Sequence changes in a minibinder against a bacterial nucleotidyl transferase domain

The target is a bacterial polymerase nucleotidyl transferase domain-containing protein.

Target sequence: MVTLKDAREVSSEIVRTLQPISVIVFGSVAKEGIGEDLDLLIISEDSKGDARGLNNLLSKHLRGFYKRFAIDPFIVPVSKLREYFLRGSPFLRLIQNEGRSL

Starting binder sequence: MDIQDRLRELFRTVSSEEEAERAAEEFVREMEENPEVRSISKSDLLVNEETGQVLFIFIVTLKSGRRLVLFAGLN

Predicted complex (target, then binder):
Amino acid sequence: MVTLKDAREVSSEIVRTLQPISVIVFGSVAKEGIGEDLDLLIISEDSKGDARGLNNLLSKHLRGFYKRFAIDPFIVPVSKLREYFLRGSPFLRLIQNEGRSL
Amino acid sequence: MDIQDRLRELFRTVSSEEEAERAAEEFVREMEENPEVRSISKSDLLVNEETGQVLFIFIVTLKSGRRLVLFAGLN
Repeated sequence: MVTLKDAREVSSEIVRTLQPISVIVFGSVAKEGIGEDLDLLIISEDSKGDARGLNNLLSKHLRGFYKRFAIDPFIVPVSKLREYFLRGSPFLRLIQNEGRSL
Repeated sequence: MDIQDRLRELFRTVSSEEEAERAAEEFVREMEENPEVRSISKSDLLVNEETGQVLFIFIVTLKSGRRLVLFAGLN
């Protein structure tokens, strides 16, 4: 069980690790304040490198949280947002409807 | 009303590109007057030709330095 308070705690660690532009919670935690999984969109500065490297770094820093609940981080460099939208991603529609920037 | 909630409210009844443009302009004006906001940037209107989806992306920078990335548009 994951709450919005848990989401803010995880977001703080992401900010320390990646210095992202923004961390956005979506899914049931965003809609209802509670859920089984923590779904996060992490919008990164392009200068921080590609998403694969950032995911590897983040997984190390979030290791303690994985013992407590499932976390589904999705890292998107800011310059790729337009491309993602133009490809018809249902993901961005979900963020538009229920995402909350932390 | 929270900034993110306000954006959603402005777009709640948007049903056309013209209405989306007006809602986006109103949101920018409101953020320019908001004492907690340092700056706001707004993307050009993004249109997905295959789905008809319309989207604006906003980045609101608060005086605290915190940045909010917000999405609003027409499905």

All structures and effects on binding are computed predictions, not measurements.

1. The first candidate carries L46E, in the binder's second strand, where leucine packs against target R82 and F85. On a first computed look, the change hurts binding. Glutamate forms a salt bridge with R82 and touches target L86 but leaves F85, and several contacts elsewhere lapse. The charge pair probably does not repay the loss of a nonpolar side chain.

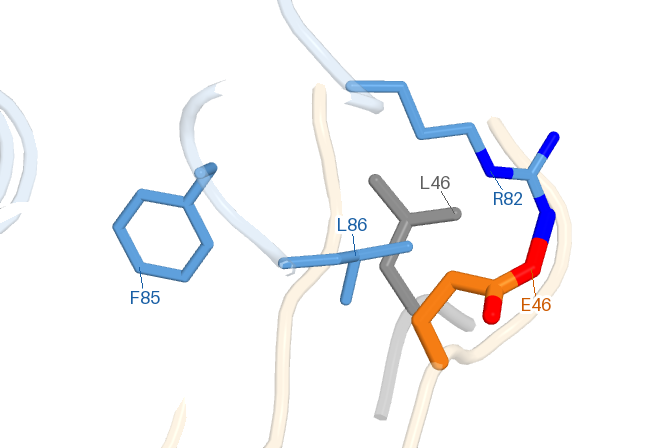
Binder change L46E beside target R82, F85 and L86, with the old side chain gray, the new one orange and target residues blue. Dashes in these pictures mark polar contacts in a single prediction; only those that persist from model to model count as bonds in the text.

2. L55Y+G73Q alters a third-strand leucine resting on target F85 and a loop glycine that grazes target Q96. The pair severely compromises predicted affinity. No reliable bound arrangement emerges; both residues grow, so crowding is plausible, but neither can be singled out.

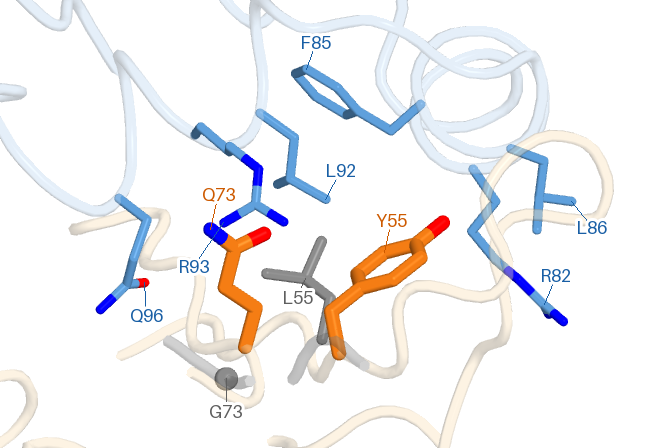
L55Y+G73Q with target R82, F85, L86, L92, R93 and Q96.

3. V54Y+R67L replaces a third-strand valine that brushes target F85 and a fourth-strand arginine that packs on target I21, bonds through its backbone to S22 and pairs with E45. The combination seems to diminish modelled affinity. Tyrosine adds no contact, while leucine keeps only I21. Losing the arginine's polar interactions is a likely cost, though the tyrosine may contribute.

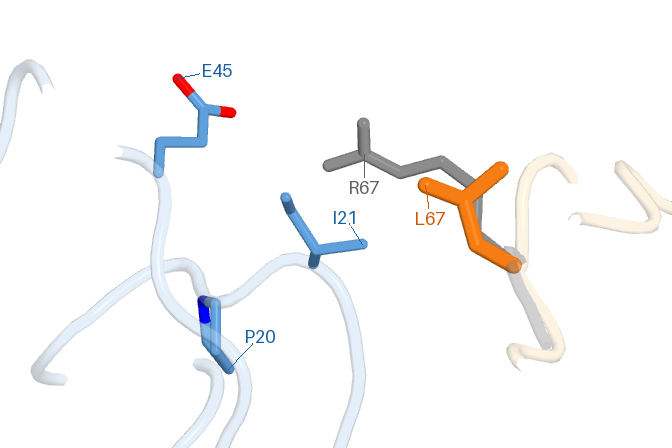
R67L with target P20, I21 and E45.

4. V69I+A72R changes the fourth strand, where valine packs on target S22 and I43 and bonds through its backbone to S101, and alanine scarcely reaches target Q96. With both included, the binder is expected to fall far behind the working design. Isoleucine adds target I21 but loses the S101 bond. Arginine bonds to the backbone of Q96 as binder R8 stops doing so, suggesting that it displaces an existing interaction.

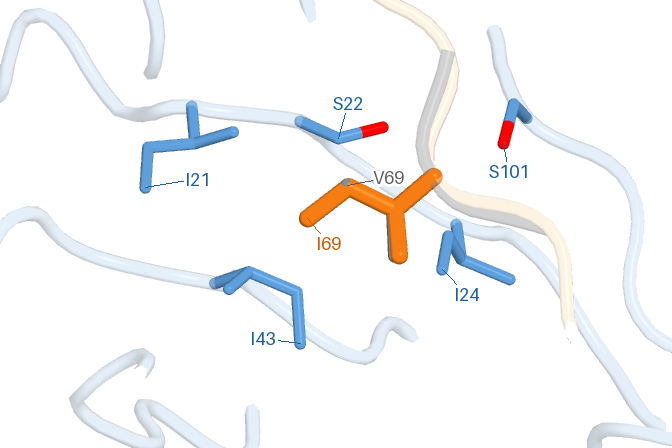
V69I with target I21, S22, I24, I43 and S101.

5. A72G trims the same alanine near target Q96. By prediction, the change seems binding-neutral. Glycine makes no lasting target contact, so the methyl group probably contributes little. The starting sequence remains the working design.

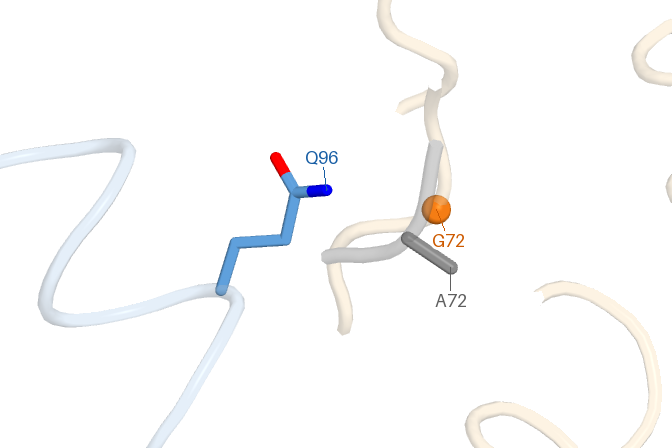
A72G with target Q96.

6. L46V+V47A shortens both the leucine on target R82 and F85 and its neighbour, which lightly touches target F85 and L86. The double change lowers computed affinity. Valine exchanges F85 for L86, and binder N48 and Q53 also stop packing on F85. Despite gains elsewhere, poorer coverage of this ring may explain the decline.

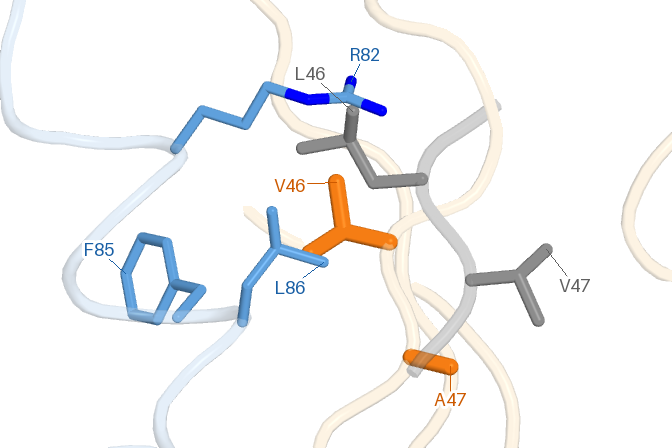
L46V+V47A with target R82, F85 and L86.

7. Q4D+L46E combines the glutamate at 46 with a change in the first helix, where glutamine packs on target R100 and S101 and bonds to the S101 backbone. The pair seems to diminish predicted affinity sharply. Aspartate keeps those contacts and adds a bond to S101, while glutamate pairs with target R82, so the new contacts do not explain the loss. Since L46E alone costs less, Q4D appears to add a penalty here.

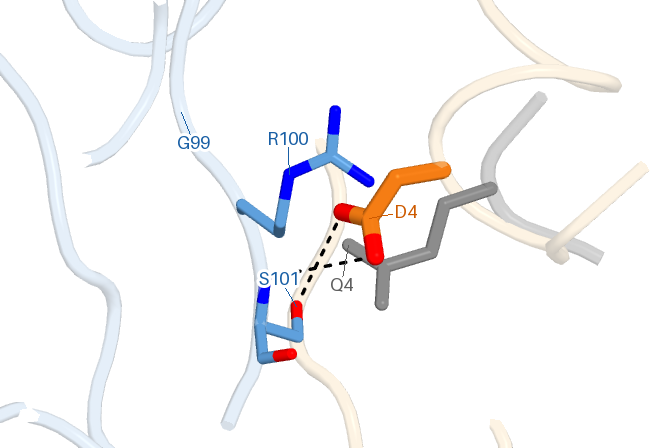
Q4D with target G99, R100 and S101.

8. I59M+V69L changes a third-strand isoleucine without steady target contact and the valine lying against target S22, I43 and S101. With these included, the binder is predicted to outbind the working design. Methionine reaches target I21, while leucine keeps I43 and the S101 bond and adds a backbone bond to S22. Binder F71 gains target I24, although binder R67 loses its salt bridge. The pair probably fits this nonpolar patch better, and both changes are carried forward.

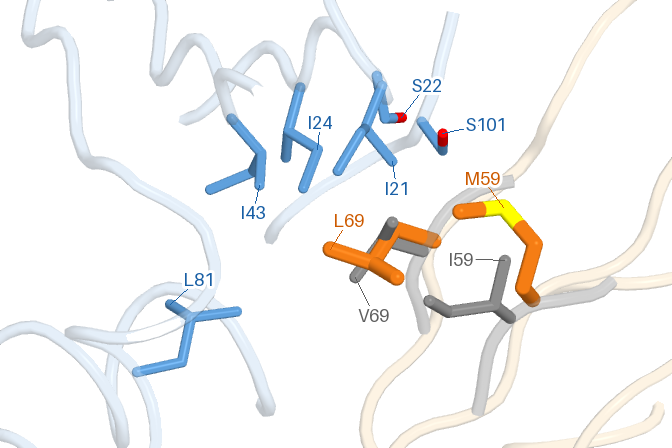
I59M+V69L with target I21, S22, I24, I43, L81 and S101.

9. D2G+L69D removes a loop aspartate paired with target R100 and replaces the new leucine on target I43. In the calculations, this seems to hurt binding badly. No dependable complex is obtained. Burying a charge against I43 would be costly, and glycine cannot pair with R100, but the two effects are not separated.

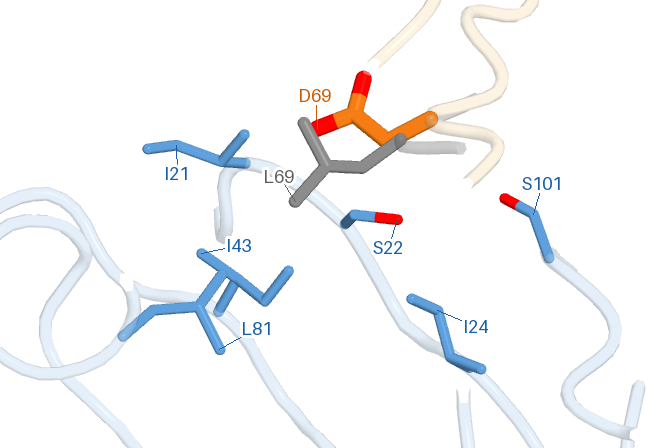
L69D with target I21, S22, I24, I43, L81 and S101.

10. R8Y replaces a first-helix arginine that bonds to the backbone of target Q96, N97 and G99 while sitting near the like-charged target R100. The change compromises predicted affinity. Tyrosine retains only the G99 bond. Arginine's ability to donate hydrogen bonds to the carbonyls at this helix end apparently outweighs any repulsion.

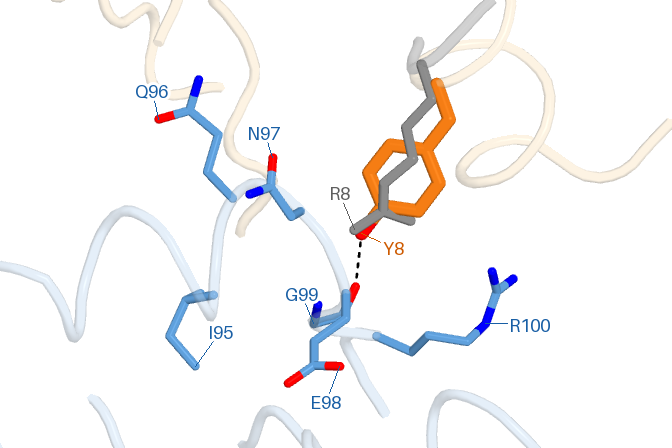
R8Y with target I95, Q96, N97, E98, G99 and R100.

11. I57L+L68H alters a third-strand isoleucine on target L81 and a fourth-strand leucine on target S101. The pair seems to enhance computed affinity. Histidine hydrogen-bonds to S101 and also packs on target L102, while L57 has no steady target contact. Binder R67 regains target E45, though binder L69 loses its S101 bond. A polar ring plausibly suits the serine, but neither change is tested alone. Both enter the working design.

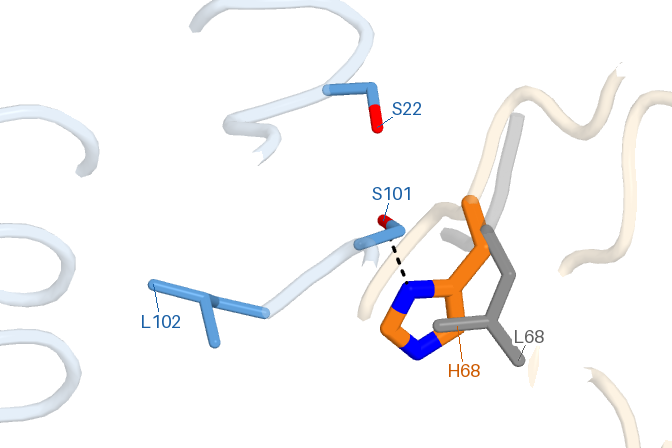
L68H with target S22, S101 and L102.

12. N75Q lengthens the binder's last residue, which packs on target R93 and bonds to N97. With it included, the binder is expected to track the working design closely. Glutamine keeps the N97 bond and shifts its packing to target Q96, so either amide seems adequate. Asparagine stays.

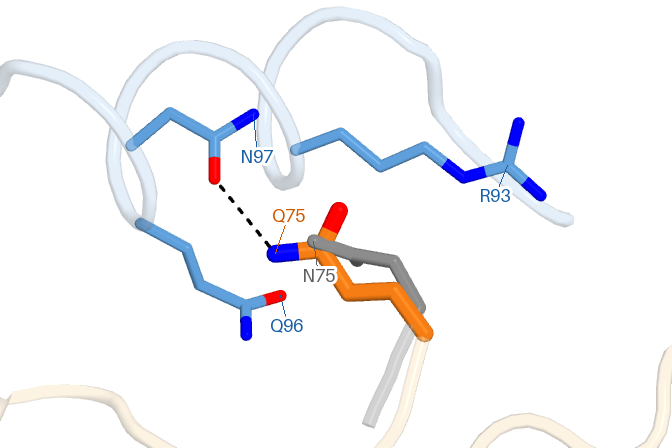
N75Q with target R93, Q96 and N97.

13. V47Y enlarges the second-strand valine at the fringe of target F85 and L86. The modelled effect on binding appears neutral. Tyrosine engages them no more closely, suggesting that its bulk lies away from the interface, and it is not retained.

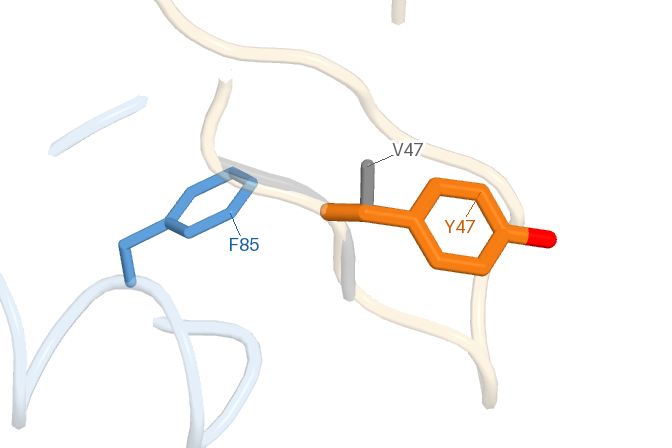
V47Y with target F85.

14. V54L changes the third-strand valine that only skims target F85. The change boosts predicted affinity. Leucine makes merely glancing contact with F85 and Q96, while binder N75 gains packing on Q96 and binder Q53 loses its bond to target R93. These contacts do not explain the gain, which may arise within the binder's own fold. V54L is carried forward.

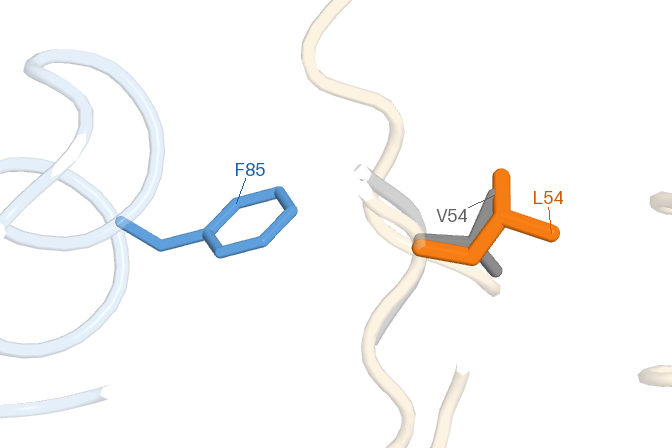
V54L with target F85.

15. G73L adds a side chain to the loop glycine beside target Q96. It seems to diminish computed affinity. Leucine packs on target F85, L92 and R93 and makes backbone bonds to R93 and Q96, but binder D2 and D5 lose their salt bridges to target R100. The added bulk may shift the binder, trading distant anchors for local packing.

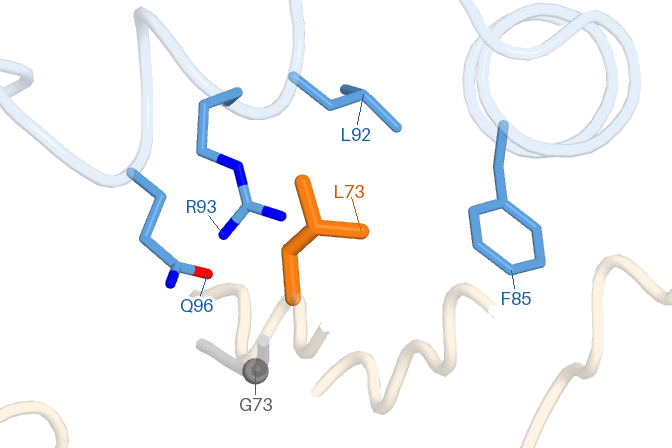
G73L with target F85, L92, R93 and Q96.

16. L46I+L70I swaps the leucine on target R82 and F85 and a fourth-strand leucine that hardly meets target S101. With both included, the binder is predicted to underperform the working design. Each isoleucine keeps its predecessor's contacts, while others shift in both directions, including loss of binder F71 from target I24. The contacts give no clear cause.

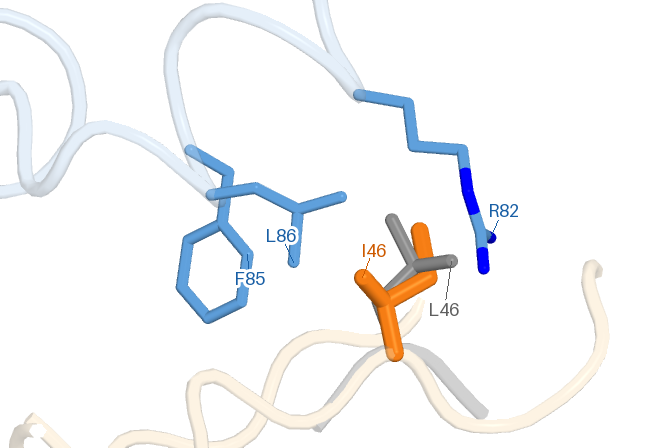
L46I with target R82, F85 and L86.

17. L46E+A72G revisits the leucine on target R82 and F85 and the alanine near target Q96. The pair appears to hurt predicted binding. Glutamate keeps both contacts and forms a salt bridge with R82, while glycine has no steady partner. Because A72G was neutral in the starting design, glutamate is the likelier cause, perhaps through the cost of stripping water from its charge beside F85.

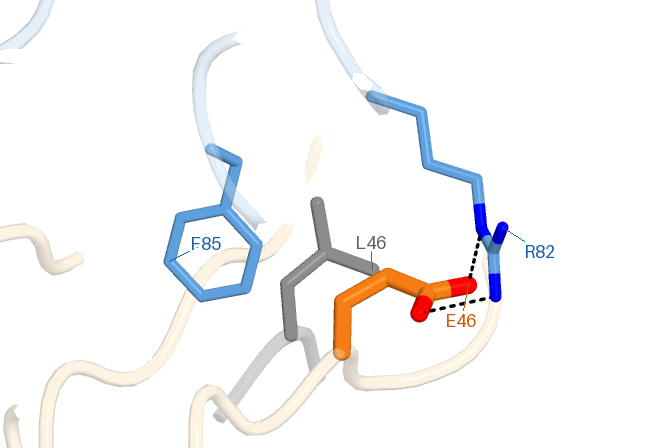
L46E with target R82 and F85.

The best design overall is candidate 14, which carries V54L+I57L+I59M+L68H+V69L and is predicted to bind far better than the starting design.

Final binder sequence: MDIQDRLRELFRTVSSEEEAERAAEEFVREMEENPEVRSISKSDLLVNEETGQLLFLFMVTLKSGRRHLLFAGLN

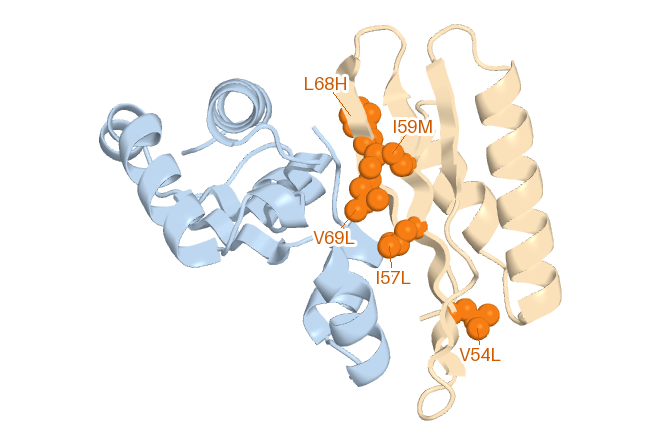
The final complex, with the target pale blue, the binder pale orange and side chains that differ from the start as orange spheres.

Against this target, the predictions favor nonpolar side chains over two patches. Binder M59, L69 and F71 cover target I21, I43, I24, L81 and I95, although the methionine and leucine were only assessed together. Binder L46 and L55, helped by N48 and Q53, surround target F85, and every candidate that replaces L46 fares worse.

Polar groups are favored around these patches: acidic D2 and D5 for target R100, arginine at 8 for the backbone of target Q96, N97 and G99, Q4 and H68 for target S101, R67 for target E45, and an amide at 75 for target N97. Leucine is preferred to valine at binder position 54, despite little direct contact.

The predictions disfavor glutamate at binder position 46, tyrosine at 8 and bulk at 73 and, on the weaker evidence of paired changes, aspartate at 4 or 69 and arginine at 72. A new salt bridge or extra packing does not by itself improve predicted binding, particularly when existing contacts are given up for it.